User: The target is the flagellar protein FliT from Morganellaceae, possibly just one domain of it, and the binder is an 84-residue minibinder.

Target sequence: MDNKMDLLSAYQRILSLSEQMLNLAKNEKWDELVDMEITYLKAVEVISHSSISSTTSLSLQQKMTNILQIILDNENEIKKLLQKRLDELSKLIKQASQQQLLNDSYGQFPVEPYHNTLMNSTEQK

Starting binder: SSPSEQVEELVKRFYESKSPSEKALILVEIARIIFDNIGIIPEVLMSEIAAQKLIDKLMSGEPTDPKEVAEILQEALRLIKAAE

Structure prediction before any mutation:
């Protein structure tokens, strides 16, 4: 009935979506995160034409402000998780590149089953 | 240099490289520039997911589709230029 209650419900929905997005990011469900973020932005658009009126009680204004702060904190945490993921990818790529270089070097040396050398054998793959 | 100029140079280096791992590291660096300058929006996340799939192909030795590669790199350029 009241527009104030509808607006609070919209803010609470946006908060719930942001918390779900953070959980998806923590569990590395990036495809689902994209879908959730699309839903999130549509929810934000619904309230973008509304503003917290000066006739809204101070208690309700404070509650909505607190909700917005938590939403912003969730977005920042998601960004940090993505940055951490990029660091992990870089490490994995460098490690895999190092292993590939070693395999190429050993694979280029002949392995003679009857040879009495100290050469390390390589796996043929 | 500006973020868009940095990404343009990285795209050039991507095409000049013959090393799949170097190409993959370039994609990671492009992603880092985008996150540092734009943040989290659906278009950025979609771009990074596509880039990660390309990284996986590069590191596995799976063939890459030149049209798909071009689309990923051009989207990264579009995003960073729009942010300037």
């Amino acid at each position: 009935m009241d527009n104030k209650m509808d607006l609070l419900s919209a803010y609470q929905r946006i908060l719930s979506l942001s918390e779900q997005m953070l959980n998806l990011a923590k569990n590395e469900k990036w495809d689902e995160l994209v879908d959730m973020e699309i839903t999130y932005l549509k929810a934000v658009e619904v309230i973008s034409h509304s503003s917290i009126s000066s006739t809204t009680s101070l208690s309700l204004q404070q509650k909505m402000t607190n909700i917005l702060q938590i939403i912003l904190d969730n977005e920042n945490e998601i960004k940090k998780l993505l940055q951490k993921r990029l660091d992990e990818l870089s490490k994995l790529i460098k490690q895999a590149s190092q292993q590939q270089l070693l395999n190429d070097s050993y694979g280029q040396f002949p392995v003679e089953p009857y040879h009495n050398t100290l050469m390390n054998s390589t796996e043929q793959k | 240099s500006s973020p868009s100029e940095q990404v343009e140079e990285l795209v050039k280096r991507f095409y000049e490289s013959k090393s799949p791992s170097e190409k993959a590291l370039i994609l990671v660096e492009i992603a880092r520039i985008i996150f540092d300058n734009i943040g989290i929006i659906p278009e950025v996340l979609m771009s990074e997911i596509a880039a990660q799939k390309l990284i996986d192909k590069l590191m596995s030795g799976e063939p890459t589709d030149p049209k798909e590669v071009a689309e990923i790199l051009q989207e990264a350029l579009r995003l960073i230029k729009a942010a300037e």

What is the site like?

Advisor: It is a helical surface where hydrophobic target residues, including W30, V34, L82, L86 and I93, lie among charged ones such as E37, K79, R85 and D87. The binder faces it with helices 2 and 3 and their connecting loop. All structures and binding outcomes here are computed, not measured. Each design is built on and compared with the best so far, called the reference.

User: What is the expected outcome of A24F+I41L? Binder A24 rests against target I93, and I41, in the loop, grazes target E37.

Advisor: Probably greatly diminished binding. No reliable pose emerges. Phenylalanine may be too large for the space beside I93, but the two replacements are not separated.

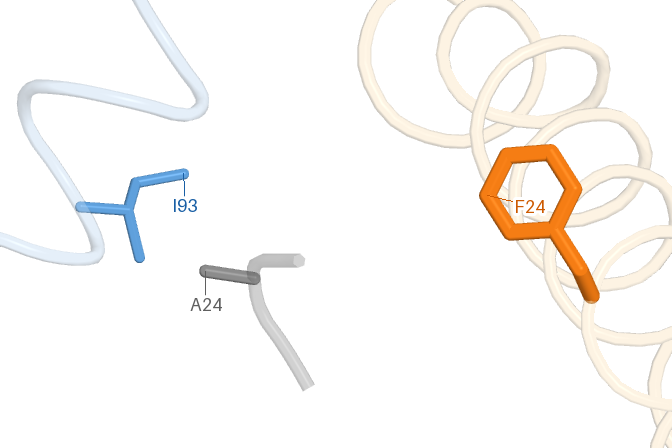
A24F laid onto the earlier pose beside target I93, with the old side chain gray, the new one orange and target residues blue. Throughout, dashed lines are the polar contacts of just the one model drawn; a bond that most other predictions lack is treated as absent in the text.

User: How would the binder fare with L25I+I49N? L25 contacts target S90, I93 and K94, while I49 lies against target W30.

Advisor: Likely far worse than the reference, with no dependable placement on the target. Polar asparagine may be a poor partner for tryptophan, and isoleucine's branching could also disturb the fit.

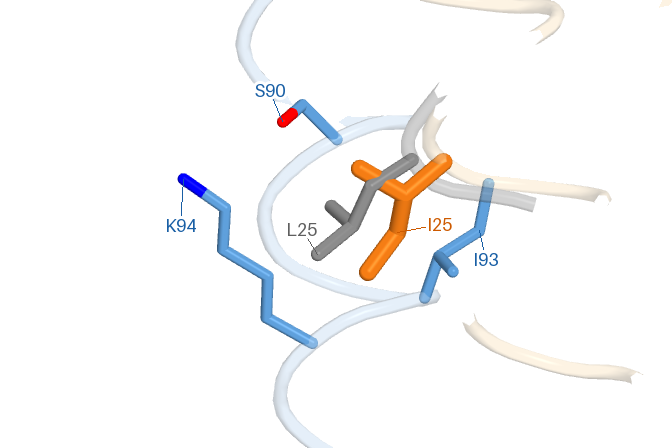
L25I beside target S90, I93 and K94.

User: Is I41T stronger or weaker? The isoleucine only brushes target E37.

Advisor: Stronger, by prediction, so it becomes the reference. Threonine also only brushes E37, so the contacts do not explain the gain.

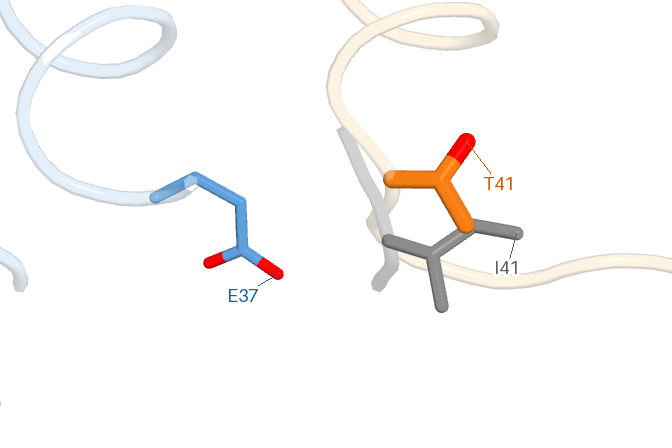
I41T near target E37.

User: What is expected of S21M? This helix 2 serine hydrogen-bonds to target S97.

Advisor: Probably much diminished binding. Methionine trades the hydrogen bond for packing against target I93, A96 and S97. Its bulk may sit awkwardly at this end of the interface.

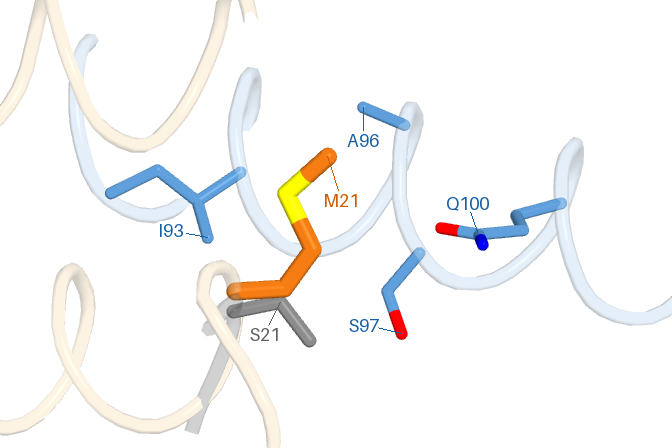
S21M with target I93, A96, S97 and Q100.

User: Were the binder to carry I55V, how would it fare? I55, on helix 3, touches target I93.

Advisor: Likely on par with the reference, which keeps I55. Valine still reaches I93, suggesting that the extra carbon matters little.

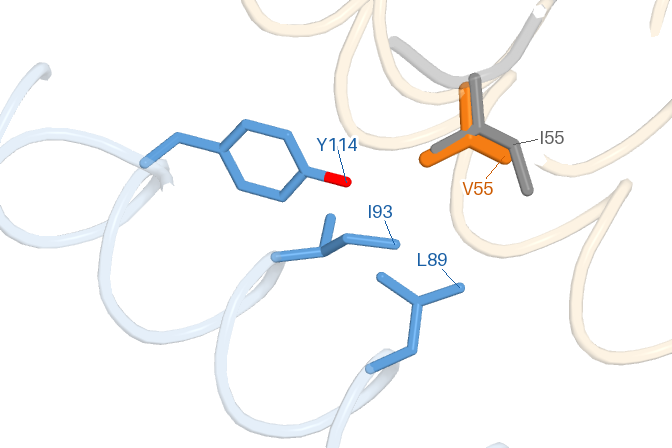
I55V with target L89, I93 and Y114.

User: Is L25F+I40V stronger or weaker? L25 meets target S90, I93 and K94, and I40 meets target I78, K79 and L82.

Advisor: Predicted stronger, and both replacements carry forward. F25 contacts target I93 and K94, and V40 target E75 and K79. The pose shifts, bringing binder P42 against target Y40 and V44 and breaking the bond between binder S21 and target S97. The gain may come from this reseating as much as from either side chain.

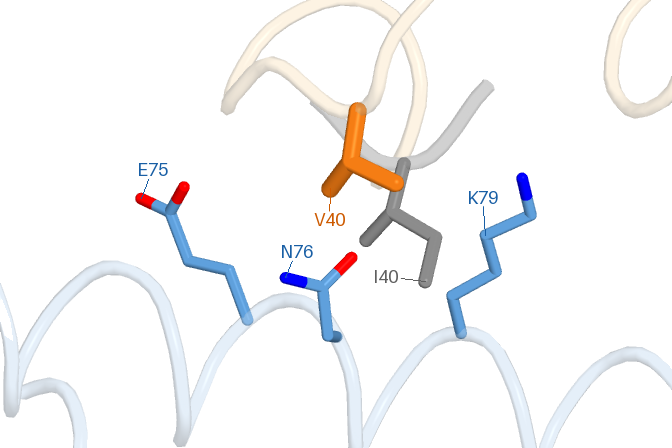
I40V near target E75, N76 and K79, with the old binder laid onto the new pose.

User: What outcome is expected for V28I+L45G? V28 sits against target L86, and L45 now contacts target I78, K79 and E75.

Advisor: Probably sharply diminished binding, and the pose is too uncertain to read. Glycine removes a hydrophobic side chain and may loosen helix 3, while isoleucine could crowd L86.

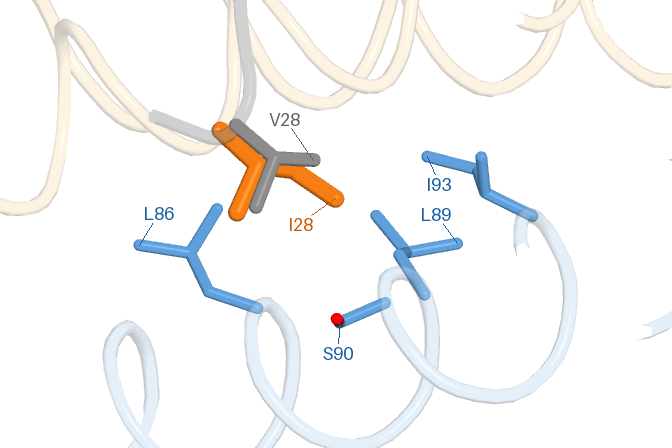
V28I with target L86, L89, S90 and I93.

User: How would M46I+I49F compare? M46 touches target E37, I38 and L41, and I49 touches target L33, V34 and L82.

Advisor: Likely far worse than the reference. I46 retains only E37, while F49 lies against target W30 and V34. Both remain hydrophobic, so the problem is plausibly shape.

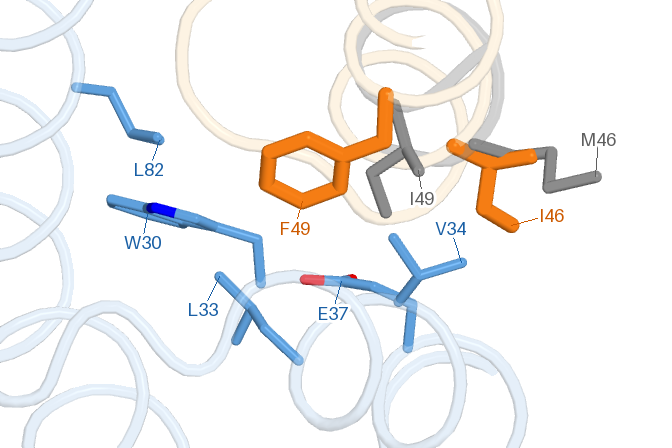
I49F and M46I near target W30, L33, V34, E37 and L82, with the old binder laid onto the new pose.

User: Is E48Y+Q52E predicted to be stronger or weaker? E48 hardly reaches target L82. Q52 hydrogen-bonds to target R85 and the L82 backbone, and contacts L86 and L89.

Advisor: Stronger, as modelled, making this the reference. The pose shifts, with Y48 against target L82 and L86. E52 forms a salt bridge with target R85, hydrogen-bonds to N116 and touches L89 and M119. An aromatic ring probably suits the leucines better than a carboxylate does, while the new charge complements the arginine, though neither effect is isolated.

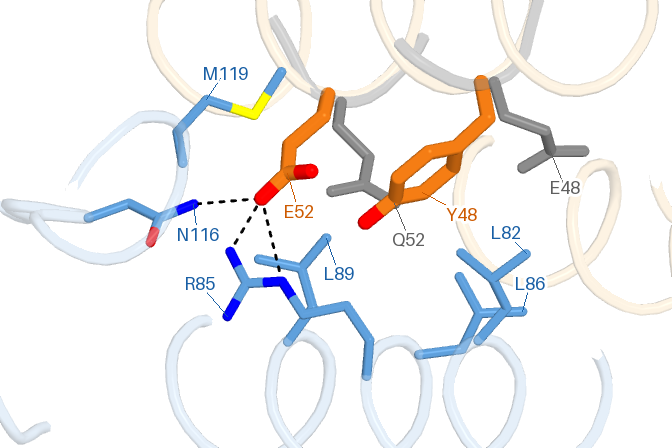
Q52E and E48Y near target L82, R85, L86, L89, N116 and M119, with the old binder laid onto the new pose.

User: What is Y48I+M59K expected to do? Y48 covers target L82 and L86, and M59 contacts target I93 and Y114.

Advisor: Probably diminish binding greatly. I48 touches target W30, L86 and L89, but K59 finds no lasting partner, and binder D36 loses its hydrogen bonds to target K79 and Q83. Placing a charge near I93 may be costly, as may losing the ring.

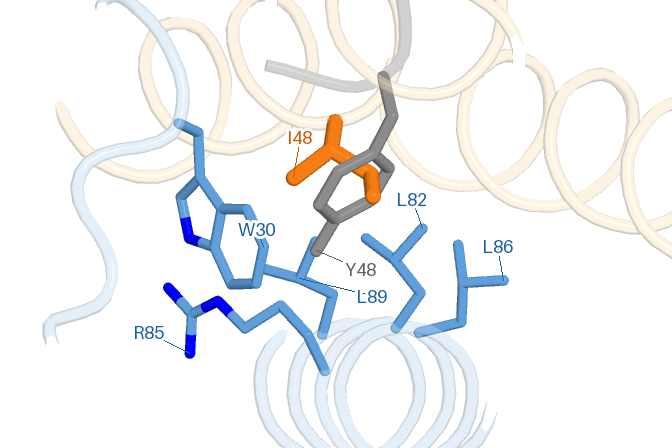
Y48I near target W30, L82, R85, L86 and L89, with the old binder laid onto the new pose.

User: How would the binder fare with F35L+D36E? Both old residues make backbone hydrogen bonds with target K79. F35 also contacts target L82 and L86, and D36 hydrogen-bonds to target Q83.

Advisor: Likely better than the reference, which it replaces. L35 nestles against target K79, L82 and Q83, while E36 only skims K79 and Q83. Binder Y48 gains contact with target W30 and a hydrogen bond to R85, so a better fit nearby may outweigh the lost bonds.

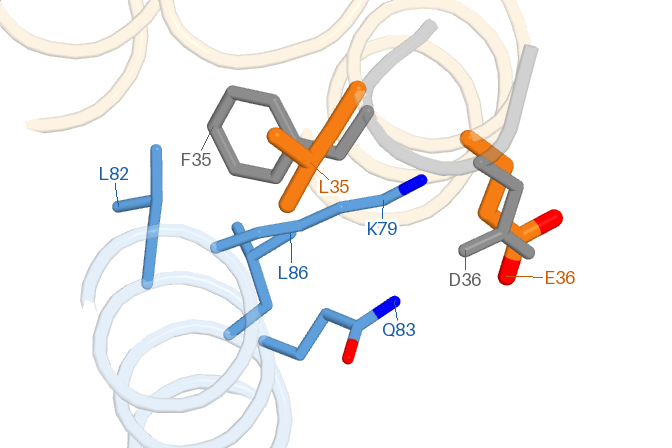
F35L and D36E with target K79, L82, Q83 and L86.

User: Is V28F+P42L stronger or weaker? V28 touches target L86, and P42 rests on target E37, I38 and L41.

Advisor: Predicted much weaker, without a trustworthy pose. Phenylalanine may overfill the space at L86, and losing proline could alter the start of helix 3.

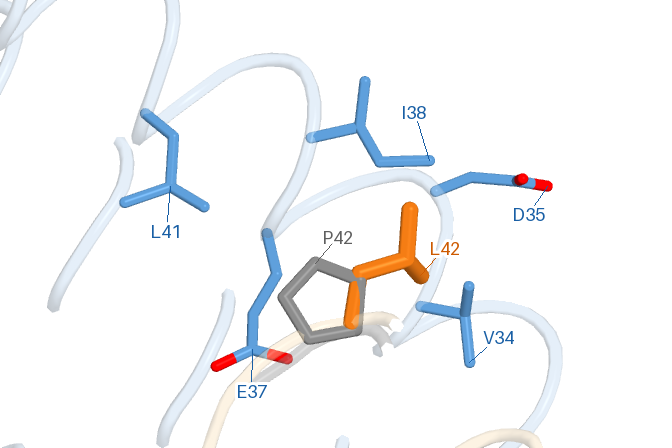
P42L laid onto the earlier pose near target V34, D35, E37, I38 and L41.

User: What is the predicted outcome of P42D+L45F? P42 has those same partners, and L45 now contacts target W30, L33 and V34.

Advisor: Probably greatly diminished binding. D42 keeps only target L41, F45 meets target W30, L33, I78 and L82, and binder Y48 loses its bond to target R85. Aspartate may be repelled by target E37, and the larger ring may displace Y48.

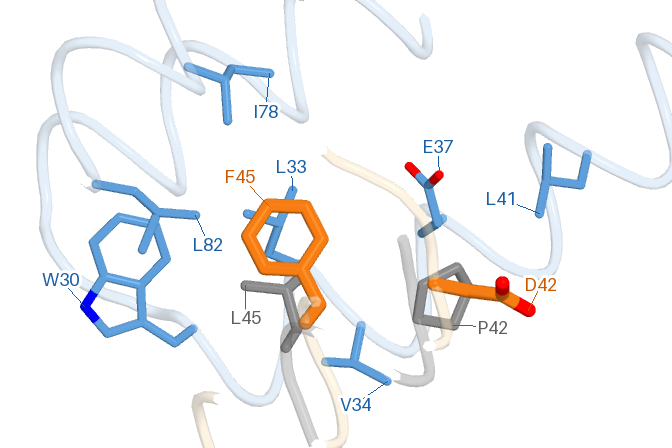
L45F and P42D with target W30, L33, V34, E37, L41, I78 and L82.

User: How would M46K+Y48M fare? M46 touches target V34. Y48 spans target W30, L82, R85, L86 and L89, hydrogen-bonding to R85.

Advisor: Likely level with the reference, which stays. K46 still touches V34, and M48 contacts target L82, L86 and M119. Binder V40 and L45 regain target L82, perhaps offsetting the loss of tyrosine.

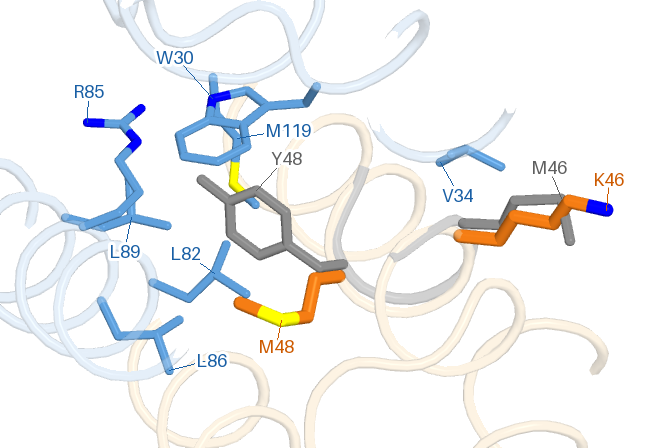
Y48M and M46K with target W30, V34, L82, R85, L86, L89 and M119.

User: Is F25L+A31M stronger or weaker? F25 lies on target S90, I93 and K94, and A31 on target L86.

Advisor: Neither, by prediction, so it is not kept. Both new residues retain those partners, and binder S21 again bonds to target S97. Leucine apparently covers this patch adequately here.

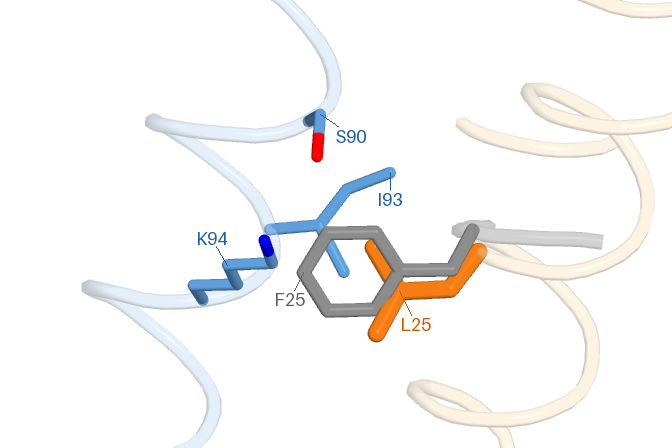
F25L beside target S90, I93 and K94.

User: What is expected from M46I+M59I? M46 contacts target V34, and M59 target I93.

Advisor: Probably unchanged binding, so the reference stands. I46 keeps V34, while I59 touches target I93 and A96. Isoleucine seems to supply similar hydrophobic cover in this pose.

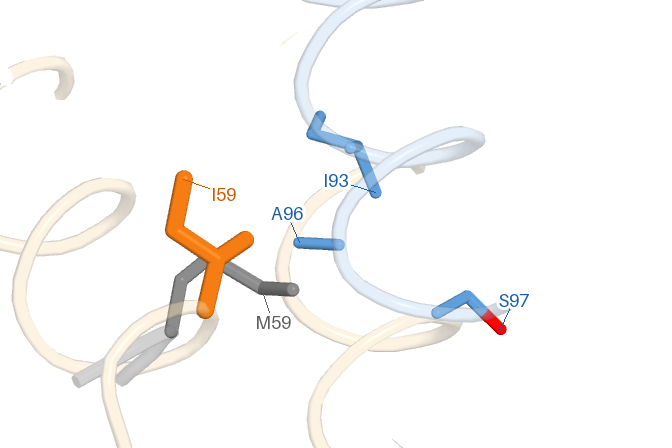
M59I with target I93, A96 and S97.

User: Were the binder to carry F25L+L45G, how would it do? F25 meets target S90, I93 and K94, and L45 meets target W30, L33 and V34.

Advisor: Likely worse than the reference. L25 keeps the same partners, but G45 scarcely reaches V34. Since F25L is tolerated alongside A31M, lost packing at position 45 is the likelier cause, though glycine is not tested alone.

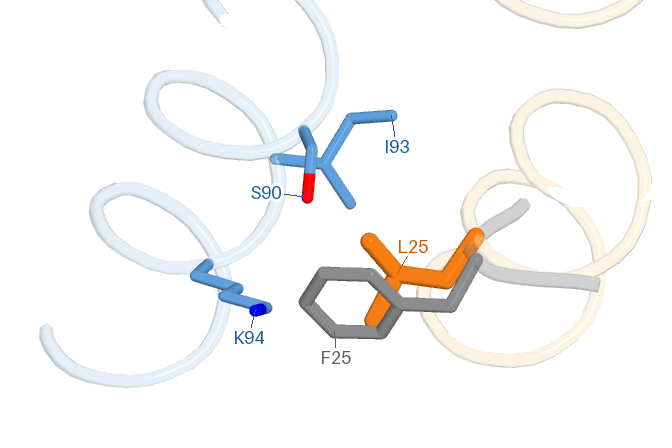
F25L with target S90, I93 and K94.

User: Is A24M+F25Q stronger or weaker? A24 touches target I93, and F25 target S90, I93 and K94.

Advisor: Neither, as predicted binding is about the same, and the reference stays. M24 keeps I93, while Q25 contacts S90 and I93 and hydrogen-bonds to the side chain and backbone of S90. Those bonds may compensate for the missing ring.

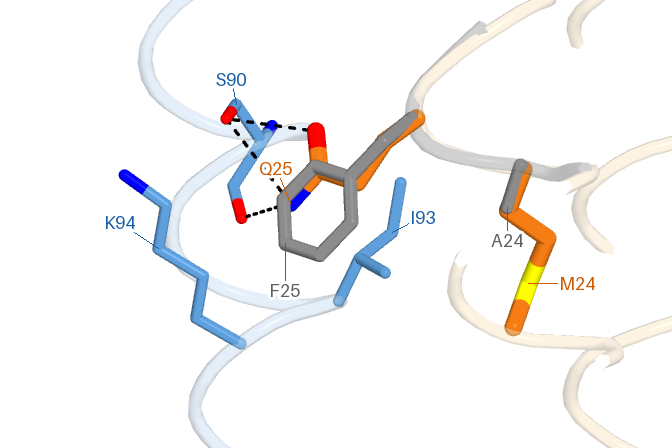
F25Q and A24M beside target S90, I93 and K94.

User: Which design ranks best overall?

Advisor: The one carrying L25F+F35L+D36E+I40V+I41T+E48Y+Q52E. It is predicted to bind far better than the start, with a confidently modelled interface.

Final binder: SSPSEQVEELVKRFYESKSPSEKAFILVEIARIILENIGVTPEVLMSYIAAEKLIDKLMSGEPTDPKEVAEILQEALRLIKAAE

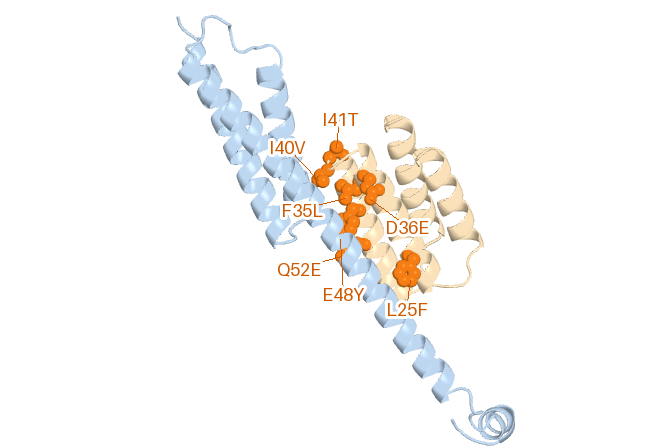
The final complex, with the target pale blue, the binder pale orange and side chains that differ from the start as orange spheres.

User: What does this target want from a binder?

Advisor: The predictions favor a closely fitted hydrophobic face. Binder A24, F25, I55 and M59 surround target I93, while the small V28 and A31 meet target L86. Aliphatic L35 and V40 cover the region around target K79, P42 rests by target I38, and L45 and I49 lie against target W30. A large, mostly nonpolar side chain at binder position 48 covers target L82 and L86. Complementary charges complete the face, with binder E52 paired to target R85 and binder R32 to target D87.

Binder positions 25, 46 and 55 appear to allow some variety, and threonine is favored over isoleucine at 41. The predictions disfavor methionine at 21. On evidence from paired replacements only, they also argue against phenylalanine at 24, 28, 45 or 49, replacing P42, glycine at 45, asparagine at 49 and lysine at 59.